The target is an ANTAR domain-containing protein from an unclassified Aureimonas.

Target sequence: MANLSHDGEVLDAHMTAHLVALLALVRCLEENGSLRPGQYADALHMAMESGRRDLSDMTLAMLHGIREATLA

Starting binder: SEEKERYKKEVRSSLEAAQKSEGAFLLFKAAVKQLIKAARRILARLAGEDEELVEKKREDIEAIKEFLDNPDNEDGVDDFIDRVANIMELILES

Predicted starting complex, target first:
């Protein structure tokens, strides 16, 4: 990475890569039976409720999006 | 709605903070792009069920992307804020 004008694209790619890695992990755990289908999404919902006072609406929207992706 | 006005306030505040430096704006742009990705997953699920809603939100997404590519357009700021709030409403209330 040599051009600072692309820093936003690199950050977006990094965030996307972490989401994809998380989804792969969740699917592996569901496939081997360590997680019930939807178990991780339920845990995310509880974490969002626990953090509602301390997390911005944009953060909560991103967490909701992650939750939806794990259910797909 | 009351929730949408709260979302608009947060978006405006975030945009104002993001305009303080090129780096801050790049972070804001990345965050909005993540919201778009979340919205698109929901819209893919709703396709075939509520096409009017899906079409309307796709228009919001395109307008958001247009503003992010030309953020010096001060005349477009209020519309941009409204459309990002629409996307947040979809995500948080679906």
């Amino acid at each position: 990475m040599a051009n600072l004008s692309h820093d936003g694209e690199v950050l977006d790619a990094h965030m996307t890569a972490h989401l994809v890695a998380l989804l792969a992990l969740v699917r592996c755990l569901e496939e081997n039976g360590s997680l019930r289908p939807g178990q991780y999404a339920d845990a995310l919902h509880m974490a969002m409720e626990s953090g509602r006072r301390d997390l911005s609406d944009m953060t909560l929207a991103m967490l909701h999006g992650i939750r939806e992706a794990t259910l797909a | 709605s009351e929730e949408k006005e709260r979302y608009k306030k947060e978006v405006r505040s975030s945009l104002e903070a993001a305009q303080k430096s090129e780096g801050a704006f790049l972070l804001f742009k990345a965050a909005v792009k993540q919201l778009i990705k979340a919205a698109r997953r929901i819209l893919a699920r709703l396709a075939g069920e509520d096409e009017e809603l899906v079409e309307k939100k796709r228009e919001d997404i395109e307008a958001i992307k247009e503003f992010l590519d030309n953020p010096d357009n001060e005349d477009g700021v209020d519309d941009f804020i409204d459309r990002v709030a629409n996307i947040m409403e979809l995500i948080l209330e679906s």

All structures and effects on binding described here are computer predictions, not measurements.

## Variant 1: L27I

The binder mutation L27I was predicted to be harmless, but no improvement. The starting design could not be placed reliably on the target. I27, in the binder's second helix, rested against target L11, but exchanging such similar hydrophobic side chains made little difference. The starting design remained the parent.

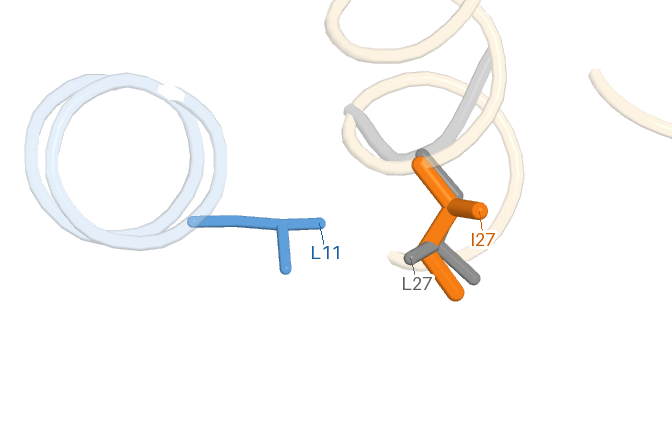
L27I beside target L11, with the old side chain in gray, the new one in orange and the target in blue. Only one of the repeated predictions is pictured each time, with dashes for its possible hydrogen bonds; the discussion ignores those that don't recur across predictions.

## Variant 2: K29L and Q34F

Together, K29L and Q34F were predicted to be helpful. Both made helix 2 more hydrophobic. Where the parent's placement had been uncertain, F34 now sat against target M62 and I66, while L29 made no consistent contact. An aromatic ring suits that greasy patch, though its contribution was not separated from the leucine's. This variant became the parent.

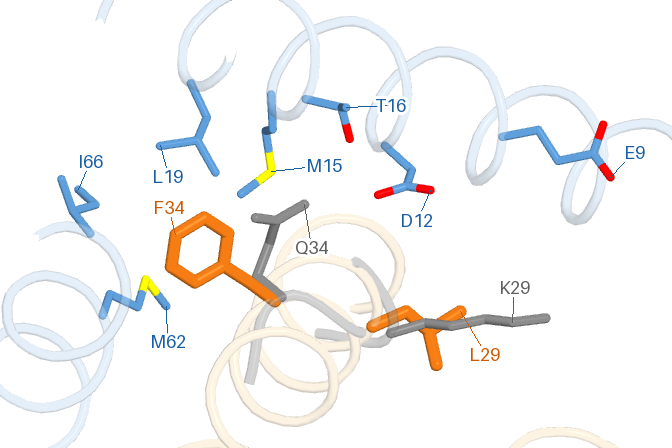
Q34F and K29L, with target residues including M15, L19, M62 and I66.

## Variant 3: A30L and K37F

Another pair in helix 2, A30L and K37F, was predicted to help. L30 kept the alanine's contacts with target L11 and M15 and also reached D12. K37 had formed a salt bridge to target D12 and a hydrogen bond to T16, whereas F37 lay against L19 and A69. Covering more hydrophobic surface may have outweighed those polar bonds. Both mutations were kept.

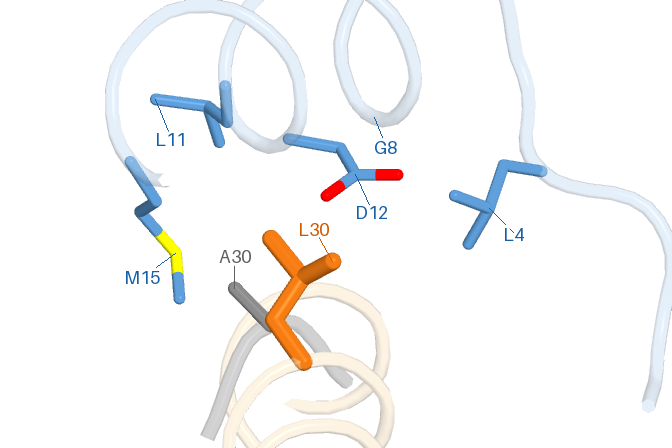
A30L, with target L4, G8, L11, D12 and M15.

## Variant 4: Y7W

Y7W, in helix 1, came out as harmful in the prediction. Like the tyrosine, W7 leaned on target D57, and it even added a hydrogen bond there. However, binder S14 lost touch with target M58, so the larger ring may have disturbed the fit nearby. Y7 stayed.

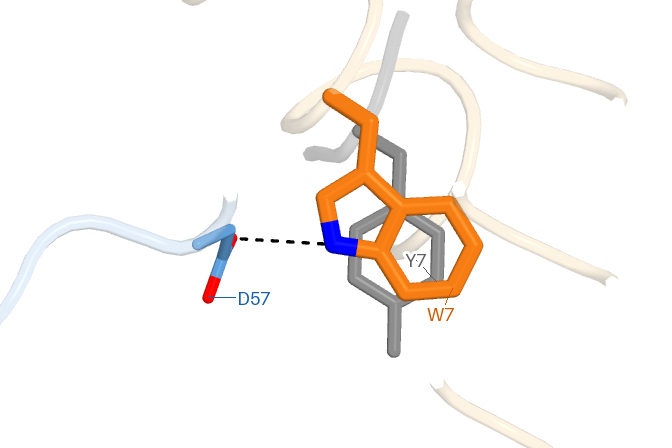
Y7W next to target D57.

## Variant 5: S94N

At the binder's C-terminus, S94N was predicted to be helpful. The serine had only grazed target H64, and the asparagine brushed both H64 and E68. Such faint contacts do not explain the gain, but N94 was carried forward.

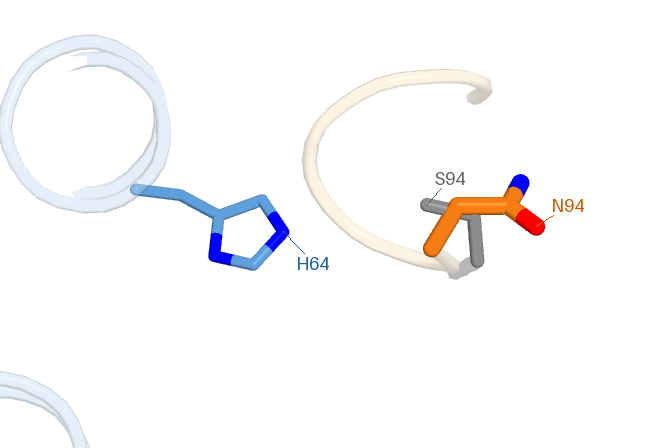
S94N next to target H64.

## Variant 6: L15F, Q19K and L30Y

The combination of L15F, Q19K and L30Y was computed to help. Positions 15 and 19, in helix 1, had no lasting hold on the target before or after. L30 had touched target L11 and D12, while Y30 covered L11 and M15, a hydrophobic surface suited to a broad ring.

Along helix 2, F25 gained contact with target L4, L29 with L11, and K33 with G8. This suggests a better-seated helix, though no single mutation can take the credit. All three entered the parent.

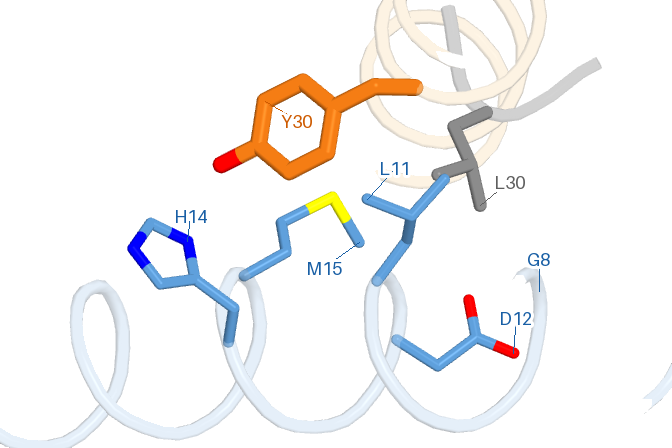
L30Y, with target G8, L11, D12, H14 and M15.

## Variant 7: Y30S

Y30S was predicted to be very harmful. The serine still touched target L11 but no longer reached M15. Binder L29 also came away from L11, and K33 from G8 and D12, despite new contacts elsewhere. The tyrosine's bulk probably both covered the target and positioned its neighbors, and it was retained.

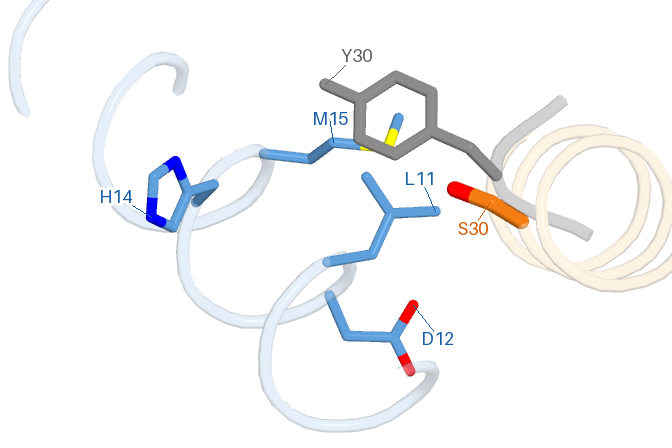
Y30S, with target L11, D12, H14 and M15.

## Variant 8: E10D, Y30I and R45Q

Large harm was predicted for E10D, Y30I and R45Q together, and the binder could no longer be placed with confidence. In the parent, E10 had hydrogen-bonded to the backbone of target D57 and M58, despite lying near D57's negative charge. Y30 had covered target L11 and M15, and R45 had formed a salt bridge with E68.

The shorter acid, the missing ring or the lost positive charge could each have mattered. None was kept.

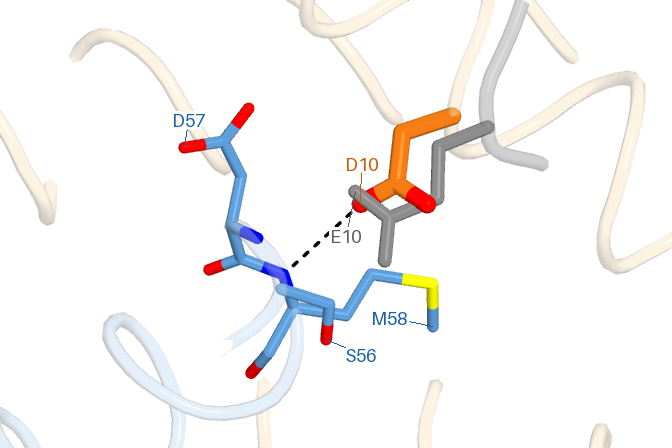
E10D, with target S56, D57 and M58.

## Variant 9: L92I

L92I, in helix 4, was strongly harmful by prediction. The leucine had nestled against target D57, L60 and A61, but the isoleucine reached only A61, and binder F37 lost contact with target G65. Isoleucine branches closer to the backbone, so this site seems to depend on shape as well as hydrophobicity. The parent kept L92.

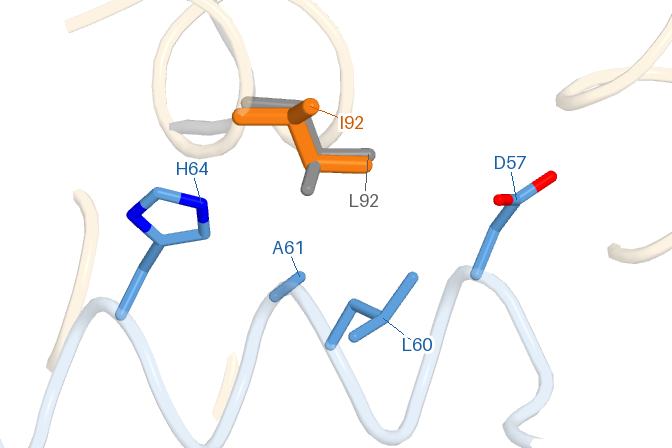
L92I, with target D57, L60, A61 and H64.

## Variant 10: E22H

A helpful effect was predicted for E22H, early in helix 2. The glutamate had merely skimmed target M1 and A2, whereas the histidine formed a hydrogen bond to D7. Replacing a negative charge with a hydrogen bond donor plausibly suits a position facing an aspartate. This variant became the parent.

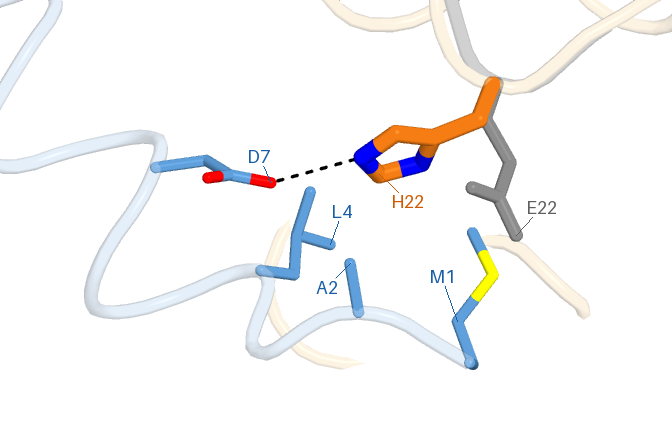
E22H, with target M1, A2, L4 and D7.

## Variant 11: H22E, F34Q and F37L

Combining H22E, F34Q and F37L was predicted to do severe harm. E22 hydrogen-bonded to target S5 in place of D7. F34 had spanned target M15, M62 and I66, but Q34 held only M62. F37 had covered L19, G65 and A69, while L37 found no regular partner.

The binder shifted, and its L26 and L29 left target L11. Losing both rings probably loosened the central packing, though the histidine went at the same time. The parent stood.

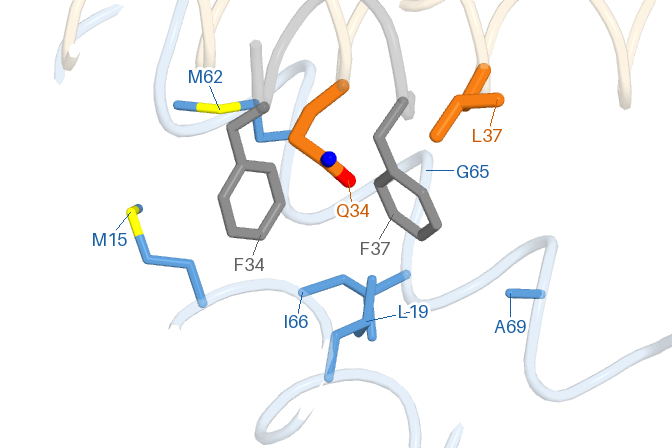
F34Q and F37L, with target M15, L19, M62, G65, I66 and A69.

## Variant 12: F37A

On its own, F37A was predicted to be very harmful. The alanine kept none of the ring's contacts with target L19, G65 and A69. Farther along the helix, binder L26, L29 and Y30 all lost target L11, while H22 and L26 picked up L4. F37 therefore appears to anchor the whole helix, and it stayed.

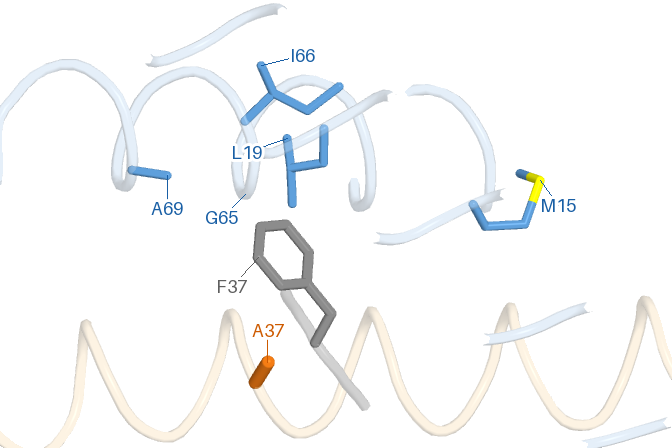
F37A, with target M15, L19, G65, I66 and A69.

## Variant 13: Y30F and F34L

Y30F with F34L was computed to be highly harmful, leaving no dependable binding position. In the current parent, Y30 hydrogen-bonded to target H14 as well as covering L11 and M15, and phenylalanine lacks the hydroxyl for that bond. Leucine, meanwhile, offers less surface than F34 had presented to M15, M62 and I66. Either loss could be responsible, and both mutations were dropped.

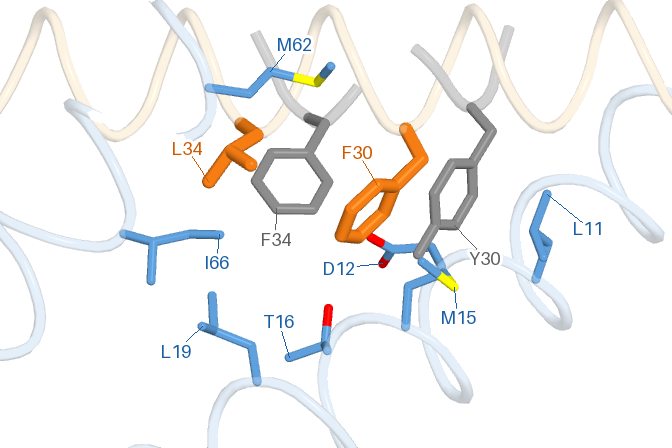
F34L and Y30F, with target residues including L11, M15, M62 and I66.

## Variant 14: K33Y

The prediction for K33Y was one of great harm. The lysine had lain along target G8 and D12 and formed a salt bridge with D12. The tyrosine kept only G8, and binder Y30 lost its hydrogen bond to target H14. A positive charge seems to suit this spot better than another ring, so K33 remained.

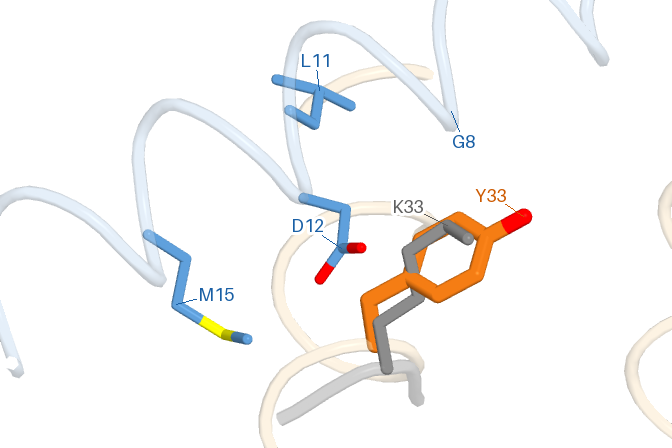
K33Y, with target G8, L11, D12 and M15.

## Variant 15: Y30S, F34Q and F37P

Y30S, F34Q and F37P were jointly predicted to be very harmful. S30 kept target L11 and hydrogen-bonded to D12, but gave up M15 and H14. Q34 only brushed the region that F34 had filled, and P37 had no persistent contact. Proline also tends to disrupt helices. The result fitted the earlier losses from Y30S and F37A alone, and the variant was discarded.

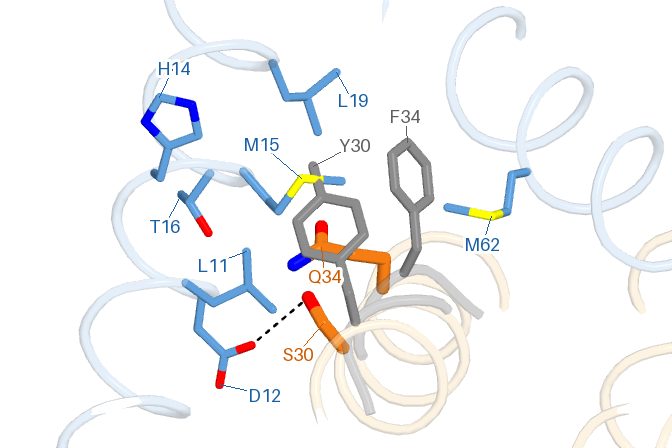
F34Q and Y30S, with target residues including L11, D12, H14, M15 and M62.

## Variant 16: L29A and Y30F

Pairing L29A with Y30F was predicted to harm binding greatly. L29 had touched target L4 and L11, and the alanine held neither. F30 kept M15 and met D12, but lost L11 and the hydrogen bond to H14. Binder L26 left L11 too, so uncovering that leucine is a plausible cause. Neither mutation was tested alone, and neither was adopted.

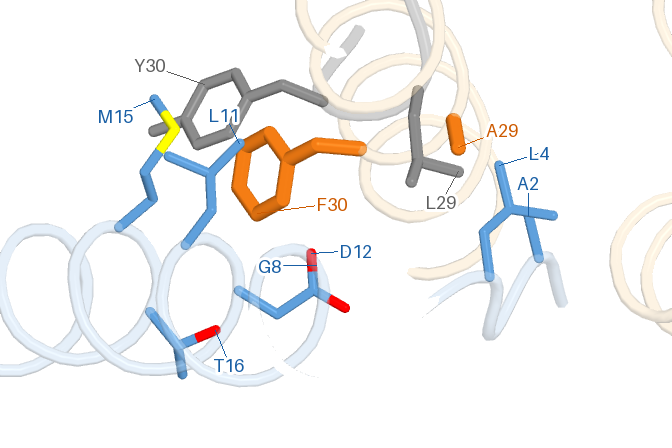
Y30F and L29A, with target residues including L4, L11, D12 and M15.

## Variant 17: L26N, L29F and R45H

The set L26N, L29F and R45H was very harmful in the prediction. L26 had rested on target D7 and L11, whereas N26 touched L4 and G8 and hydrogen-bonded to S5. F29 kept L4 but lost L11, and H45 replaced the salt bridge to target E68 with a hydrogen bond. Binder H22 also let go of D7. The new polar contacts apparently could not make up for these losses, and the parent was unchanged.

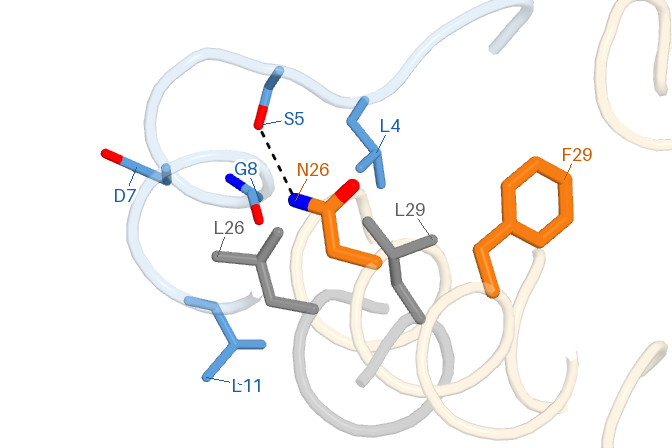
L26N and L29F, with target L4, S5, D7, G8 and L11.

## Variant 18: F34Y and R45I

For F34Y with R45I, the predicted effect was strongly harmful. Y34 kept target M15, M62 and I66 and added L19. I45 touched target E68 but could not form a salt bridge, and binder I42 lost its contact there. A hydroxyl in a greasy patch, the missing charge, or both may have been costly. Both mutations were rejected.

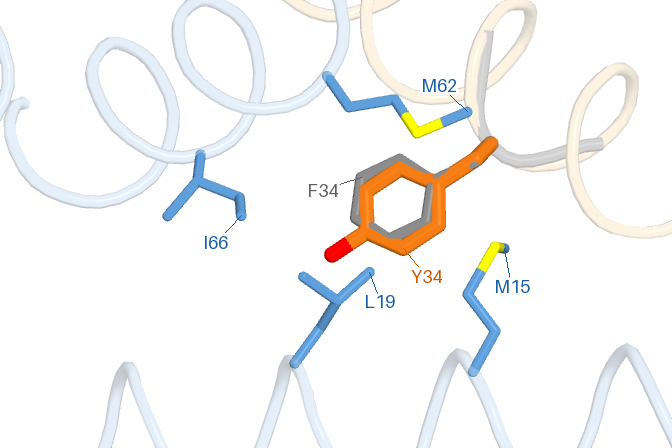
F34Y, with target M15, L19, M62 and I66.

## What the predictions favor

The best design was variant 10, which was predicted to be far better than the start and had a confidently modelled interface. It carried L15F, Q19K, E22H, K29L, A30Y, Q34F, K37F and S94N.

Final binder: SEEKERYKKEVRSSFEAAKKSHGAFLLFLYAVKFLIFAARRILARLAGEDEELVEKKREDIEAIKEFLDNPDNEDGVDDFIDRVANIMELILEN

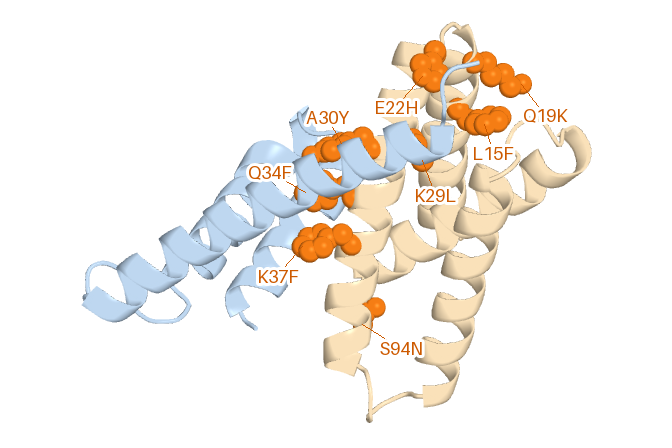
The final complex, with the target in pale blue, the binder in pale orange and the side chains that differ from the start as orange spheres.

The predictions favor a hydrophobic face on binder helix 2. Y30 covers target L11 and M15 and bonds to H14, F34 fills the patch at M15, M62 and I66, and F37 lies over L19, G65 and A69. Single mutations support the need for bulk at 30 and 37, while the case for F34, and for L26 and L29 around target L11, rests on combined changes.

Around that face, the target's acids favor complementary partners: binder H22 for D7, K33 for D12 and, less certainly, R45 for E68. Near target D57 to H64, the favored binder residues are Y7, a leucine at 92 and an asparagine at 94, with E10 reaching the target's backbone in the model.

The changes to avoid are shrinking the central rings, uncovering target L11, and removing the positive charges that face its acids. Extra bulk at binder positions 7 and 33 was also disfavored, and even isoleucine was a poor predicted substitute for L92.